# Shaping a minibinder against a Nudix hydrolase

The surface this binder covers is a patch of strands and loops, where valine, methionine and tryptophan side chains lie alongside a histidine and two arginines. It belongs to a Nudix hydrolase domain-containing protein from Actinomycetes.

Target sequence: MLAAQATGGRRDTVTSQEPKDTAALIVNGQGEYLLHLRDNIPGICDPGTWSFLGGNRDSDDETPEDAIVRELKEEAGLAVPDLRRYAVVSLRGPDGRPGEATVFLGHWDGDVRELALTEGVMLHWFPAAVIPRLVMAPWARNLIDQYEGR

The 91-residue minibinder meets it with its first helix and the following loop.

Starting sequence: GDRDRDRERERIRRAQTGKLSDILDLFHDRFPDAAFIGPGTLYEDGSVPLEIAYRGKRLDYVLHIAPDSDVDELFADLERAIERNADRADQ

Modelled complex:
Amino acid sequence: MLAAQATGGRRDTVTSQEPKDTAALIVNGQGEYLLHLRDNIPGICDPGTWSFLGGNRDSDDETPEDAIVRELKEEAGLAVPDLRRYAVVSLRGPDGRPGEATVFLGHWDGDVRELALTEGVMLHWFPAAVIPRLVMAPWARNLIDQYEGR
Amino acid sequence: GDRDRDRERERIRRAQTGKLSDILDLFHDRFPDAAFIGPGTLYEDGSVPLEIAYRGKRLDYVLHIAPDSDVDELFADLERAIERNADRADQ
């Protein structure tokens, strides 16, 4: 299931069969991860935890590729030109129901302070050594472990 | 009105998160091999609980970030707390 192969783009796949959610695993030239600290408020997904930028597709007609580009722009004014499908992961939606996300891998070397974050608390670059010490949902931590080859 | 309150709240939050980001950078530069566990949240009152392990000693510390806080002062206080805790004699 967590294979590197993209699920929705290989065949004549109906877009309505794609995961509802998207996430961007963004790494810089120093091997650090771009993480997003979620608001600590009731009723949102994984409140008060570090996670990835991303979000739900706006409709069954929006591809995961288009959704992640839109979400990065809307949430942070961020453009990452080399985004590629990396994995499909299981997670919980904002209402606590099970769901899936298409994860995109990308590279960006910018300064998070130049981004205009519109949701959540903040963005920050974290080296891999710090990741195990962060408050993160298990799916997000497991994804980084997978990327690191663990 | 409501727009003014929203803009002011956003301004405060950006100032607090900017300062927290600066603190995180300073911490990783000064203590590159310390175990850093956090932040896990930023509360509305500007408090940020931190869990730090350094030289075999664990420190639970609450960072208080106001919009006008001086980052260097905040970090100096944190640094002193970490060092003082690390120098604590074992029983």

All structures and outcomes here are computed predictions, and experiments could tell a different story. Each candidate applies script-chosen binder mutations to the running best, initially the starting design.

## 1. What do arginine 13 to glutamate and isoleucine 37 to methionine do?

Arg13 forms a salt bridge with target Asp39 and rests on target Val121; Ile37 grazes target Arg133. Predicted binding is about unchanged, so neither mutation is kept. Glu13 has no steady contact, suggesting the bridge is dispensable.

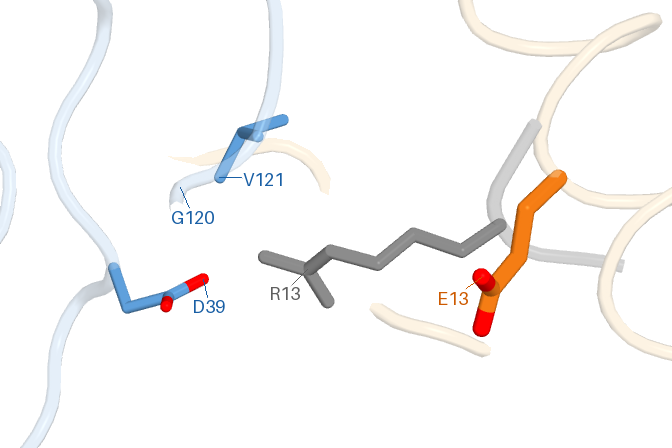
Arginine 13 to glutamate near target Asp39 and Val121, with the old side chain gray, the new orange and target residues blue. In every panel, a dashed line is a polar contact in that particular model; the discussion ignores those that don't recur across predictions.

## 2. Does alanine 35 to glutamine matter?

Ala35 lies against target Arg133. The mutation is predicted to be harmless, but brings no gain and is dropped. The longer glutamine simply touches the same arginine.

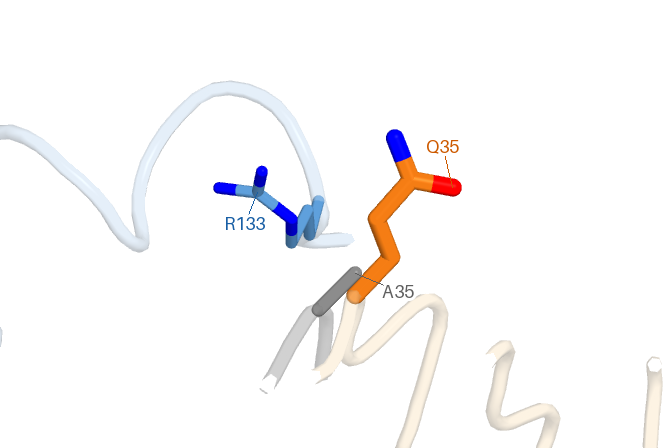
Alanine 35 to glutamine beside target Arg133.

## 3. What about phenylalanine 36 to lysine, proline 39 to lysine and tyrosine 43 to isoleucine?

Phe36 brushes target Val130 and Arg133, Pro39 meets target Trp50 through packing and a backbone hydrogen bond, and Tyr43 has no steady contact. Predicted binding is weaker, and the starting design stays. No reliable bound structure emerges; two extra positive charges may suit this arginine-bearing surface poorly.

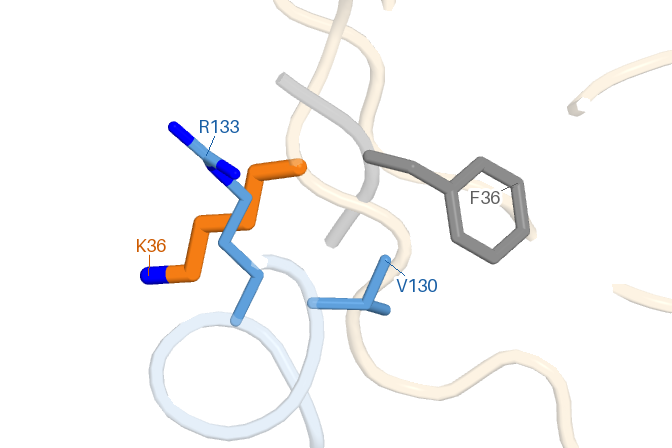
Phenylalanine 36 to lysine, overlaid on the earlier pose near target Val130 and Arg133.

## 4. How does histidine 28 to phenylalanine fare?

His28, in the helix, touches target Val130. Predicted affinity rises sharply, making this the running best. Phe28 contacts target Phe126 and Arg133 as well as Val130. Its larger, nonpolar ring probably fits this greasy site better than polar histidine does.

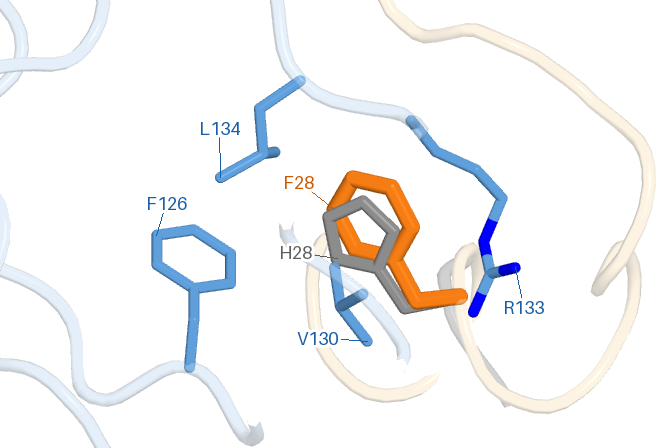
Histidine 28 to phenylalanine among target Phe126, Val130, Arg133 and Leu134, with the old binder overlaid on the new pose.

## 5. What follows from threonine 17 to isoleucine and alanine 34 to aspartate?

Thr17 skims target Val121 and Met122, while Ala34 just reaches target Arg133. Predicted binding is much stronger, and both mutations carry forward.

Ile17 settles onto both hydrophobic residues, whereas Asp34 has no steady partner. That points to isoleucine, though neither is tested alone and other contacts shift: binder Phe28 gains a backbone hydrogen bond, and binder Asp33 a salt bridge, with target Arg133.

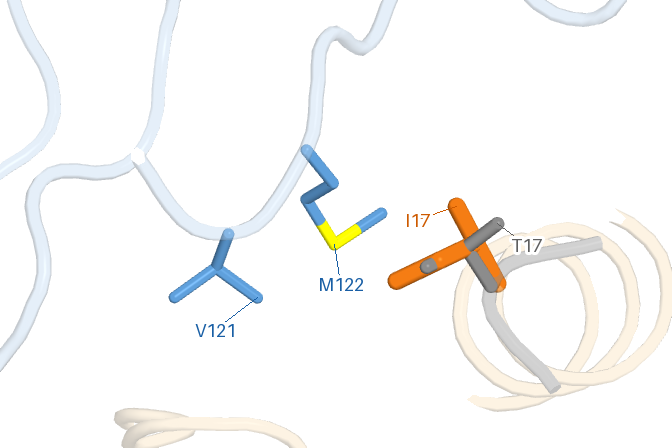
Threonine 17 to isoleucine beside target Val121 and Met122.

## 6. What happens with isoleucine 17 to phenylalanine and serine 21 to methionine?

Ile17 sits on target Val121 and Met122, and Ser21 hydrogen-bonds to target His124. Predicted affinity falls steeply, and the pair is discarded. The binder cannot be placed with confidence. Methionine lacks serine's hydroxyl, and either larger side chain might crowd the helix off the surface.

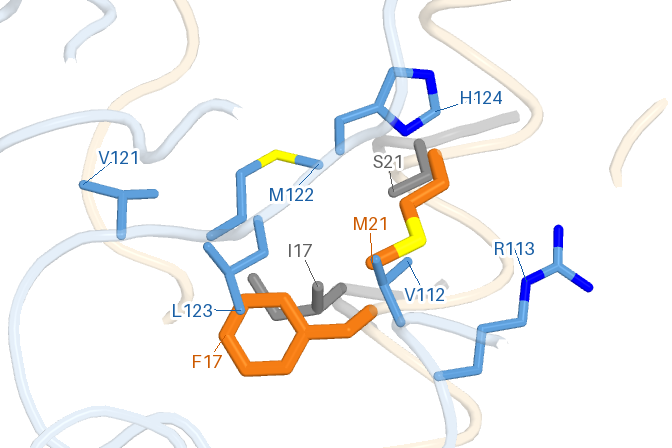
Serine 21 to methionine and isoleucine 17 to phenylalanine near target Val121, Met122 and His124.

## 7. How do aspartate 34 to alanine, phenylalanine 36 to leucine and glycine 40 to isoleucine fare?

In the loop, Asp34 lacks a steady contact, Phe36 rests on target Val135, and Gly40 grazes target Asn40 and Val121. The combination is predicted to be helpful and becomes the running best.

Ala34 and Leu36 make backbone hydrogen bonds to target Arg133, although binder Asp33 loses its salt bridge. Ile40 touches target Leu37 and pairs backbones with target Gly48. The loop seems better seated, but no single mutation can take the credit.

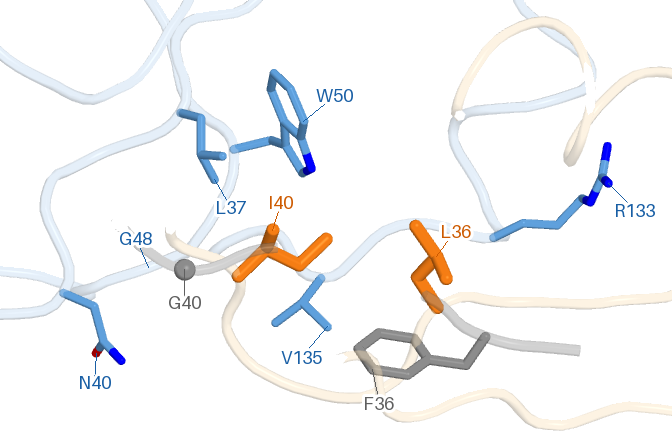
Glycine 40 to isoleucine and phenylalanine 36 to leucine near target Leu37, Gly48, Arg133 and Val135.

## 8. What about glycine 18 to asparagine, serine 21 to aspartate and leucine 36 to histidine?

Gly18 brushes target Arg113, Ser21 bonds to target His124, and Leu36 pairs backbones with target Arg133. Predicted binding is far weaker, so the running best stands.

Asn18 gains a backbone hydrogen bond and Asp21 a salt bridge, both with target Arg113, but His36 loses the backbone pairing. That loss, or the cost of burying aspartate, may outweigh the added contacts.

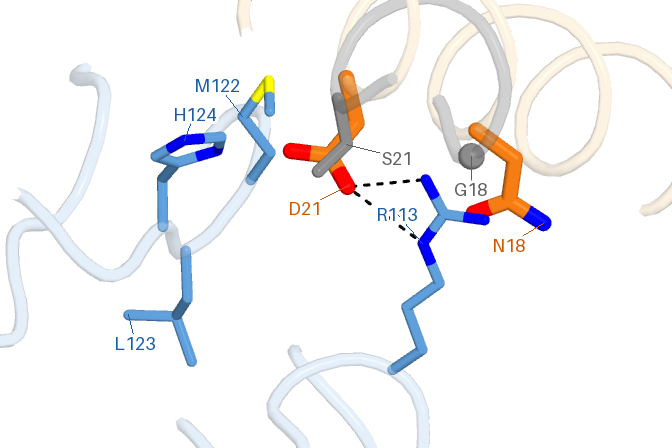
Serine 21 to aspartate and glycine 18 to asparagine near target Arg113, Met122 and His124.

## 9. Do lysine 19 to leucine and isoleucine 23 to leucine matter?

Neither helix residue steadily touches the target. Predicted affinity holds level, and the mutations are not kept. The leucines make no steady contact either, which likely explains the indifference.

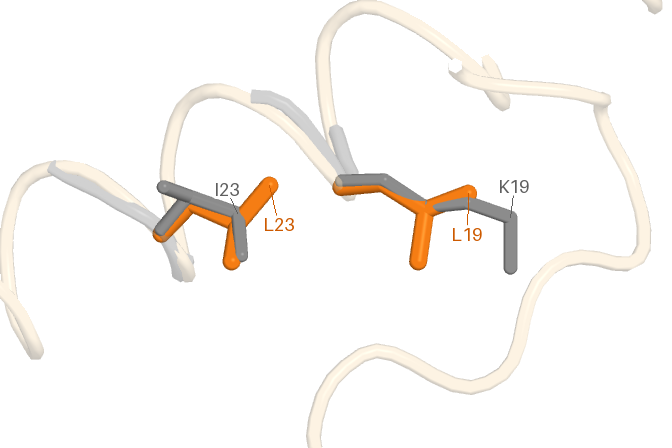
Lysine 19 to leucine and isoleucine 23 to leucine, with no target residue close enough to draw.

## 10. What do isoleucine 17 to alanine, glycine 18 to glutamate and leucine 36 to arginine do?

Ile17 covers target Val121 and Met122, Gly18 skims target Arg113, and Leu36 bonds to the backbone of target Arg133. The set is predicted to be harmful and is dropped.

Glu18 engages target Arg113, but Ala17 scarcely reaches its neighbors, and Arg36 loses the backbone bond and approaches target Arg141. Lost packing and charge repulsion are both plausible causes.

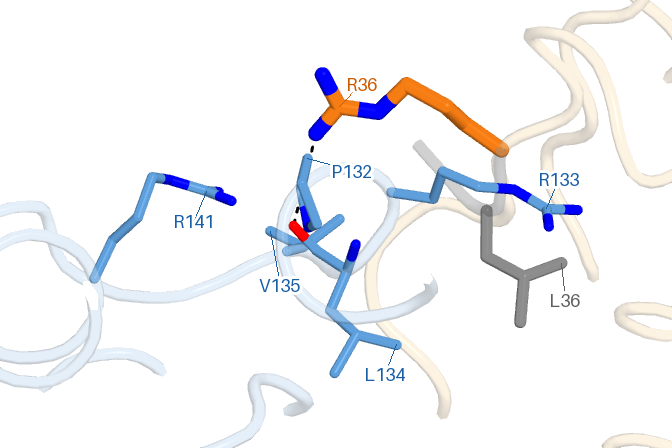
Leucine 36 to arginine near target Arg133, Val135 and Arg141.

## 11. What follows from alanine 34 to aspartate and alanine 35 to aspartate?

Both alanines meet target Arg133, Ala34 by a backbone hydrogen bond and Ala35 by packing. Predicted affinity falls, so they stay. Both contacts survive and Asp35 even adds a salt bridge to that arginine, so the contacts do not explain the decline.

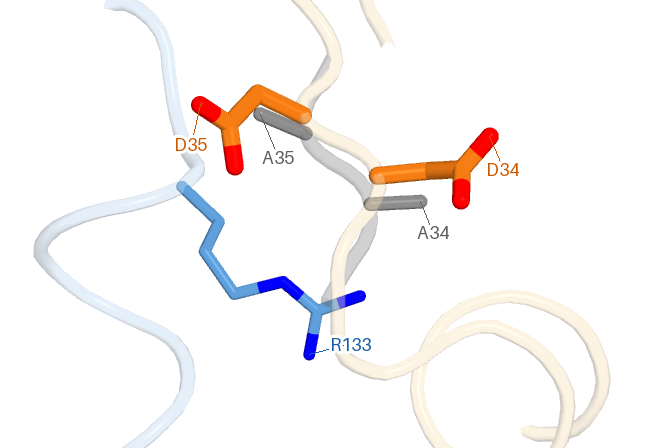
Alanines 34 and 35 to aspartate beside target Arg133.

## 12. How do phenylalanine 28 to tryptophan, glycine 38 to isoleucine and threonine 41 to asparagine fare?

Phe28 nestles among target Phe126, Val130, Arg133 and Leu134. Gly38 grazes target Gly48 and Val135, and Thr41 touches target Asn40. Predicted binding is much weaker, and nothing carries forward.

Trp28 keeps the same partners, but Ile38 and Asn41 make only glancing contacts, and binder Leu36 and Ile40 lose their backbone pairings. Added bulk may be unseating the loop.

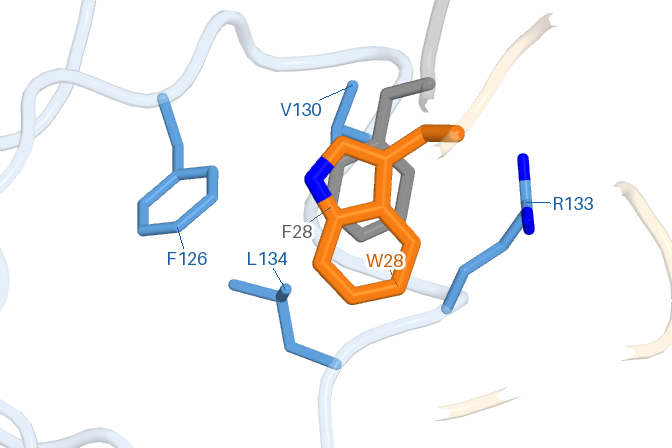
Phenylalanine 28 to tryptophan among target Phe126, Val130, Arg133 and Leu134.

## 13. What about leucine 24 to aspartate, phenylalanine 28 to leucine and leucine 36 to phenylalanine?

Leu24 lies on target Trp50 and Met122, Phe28 fills the site around target Val130, and Leu36 pairs with target Arg133. Predicted affinity falls sharply, leaving the running best in place.

No dependable placement emerges. Phe36 was present in earlier running bests, so suspicion leans toward the charge placed on a hydrophobic patch or the lost ring at binder position 28.

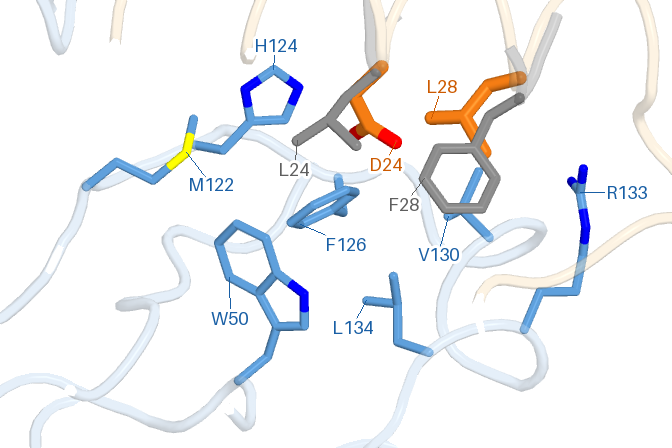
Phenylalanine 28 to leucine and leucine 24 to aspartate, overlaid on the earlier pose near target Trp50, Met122, Phe126 and Val130.

## 14. What happens with glycine 18 to aspartate and aspartate 22 to glutamine?

Gly18 lightly touches target Arg113, with which Asp22 forms a salt bridge. Predicted binding hardly moves, and the pair is not adopted. Asp18 only skims the arginine and Gln22 has no steady contact, hinting that this bridge contributes little.

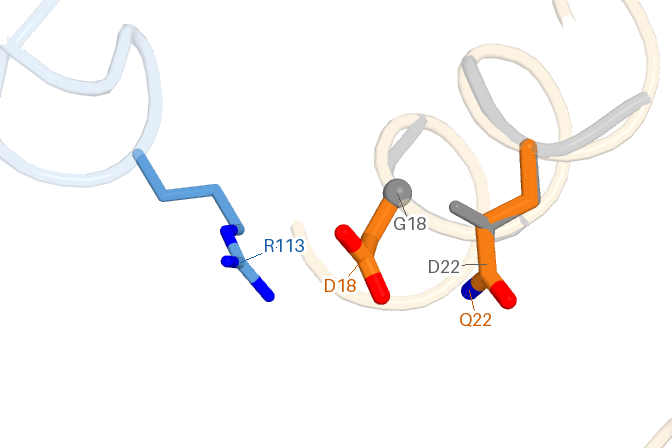
Glycine 18 to aspartate and aspartate 22 to glutamine near target Arg113.

## 15. Does aspartate 22 to glutamate matter?

Asp22 still bridges to target Arg113. Lengthening it is predicted to be harmless, with no gain, so aspartate remains. Glu22 keeps the charge but loses the contact, further evidence that the bridge is optional.

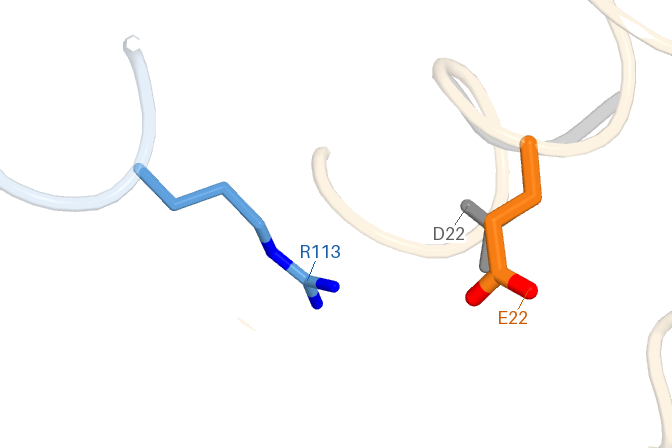
Aspartate 22 to glutamate near target Arg113.

## 16. What do glycine 18 to glutamate, leucine 36 to tyrosine and glycine 38 to valine do?

Gly18 brushes target Arg113, Leu36 pairs with target Arg133, and Gly38 skims target Gly48 and Val135. With predicted binding far weaker, the candidate is set aside.

Glu18 leans on target Arg113, and Tyr36 and Val38 on target Val135, but the backbone pairings at binder positions 36 and 40 vanish. As in candidate 12, larger side chains may displace the loop.

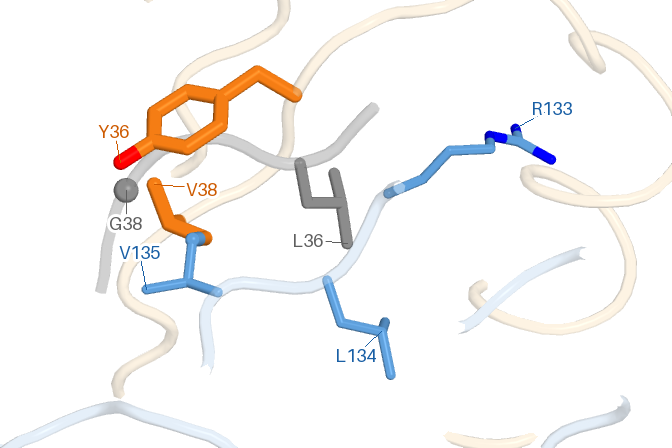
Leucine 36 to tyrosine and glycine 38 to valine near target Arg133, Leu134 and Val135.

## 17. How do proline 39 to asparagine and threonine 41 to leucine fare?

Pro39 rests on target Gly48, and Thr41 on target Asn40. Predicted affinity falls, and neither mutation is kept. Both contacts persist, while Asn39 hydrogen-bonds to the backbone of target Pro47 and Leu41 touches that residue. The contacts offer no explanation, though losing proline's rigidity could matter.

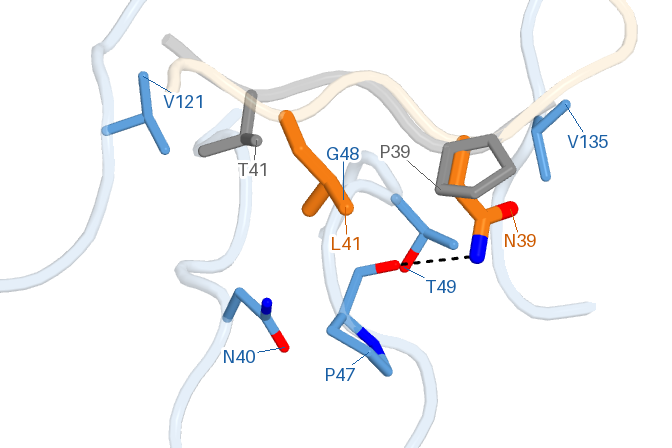
Proline 39 to asparagine and threonine 41 to leucine near target Asn40, Pro47 and Gly48.

## What this target wants

Candidate 7 is the overall best, with much stronger predicted binding than the start and a confidently modelled interface. Its changed residues are Ile17, Phe28, Leu36 and Ile40.

Final sequence: GDRDRDRERERIRRAQIGKLSDILDLFFDRFPDAALIGPITLYEDGSVPLEIAYRGKRLDYVLHIAPDSDVDELFADLERAIERNADRADQ

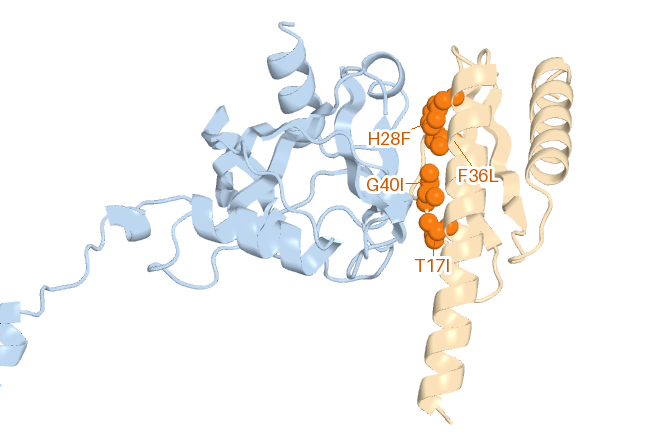
The final complex, with the target pale blue, the binder pale orange and side chains that differ from the start as orange spheres.

On the binder's helix, the predictions favor a hydrophobic face: Phe28 against target Phe126 and Val130, Ile17 on target Val121 and Met122, and Leu24 on target Trp50 and Met122. Among them, small, polar Ser21 bonds to target His124. Only the benefit of Phe28 is isolated; the rest is inferred from combined mutations.

In the binder's loop, they favor aliphatic Leu36 and Ile40, whose backbones pair with target Arg133 and Gly48, alongside small Gly38 and rigid Pro39.

They argue against combinations that crowd this loop, add positive charge to it, or put an acid on the hydrophobic patch. Salt bridges are a poor guide here: candidates can lose one at no predicted cost, or gain one while predicted affinity falls.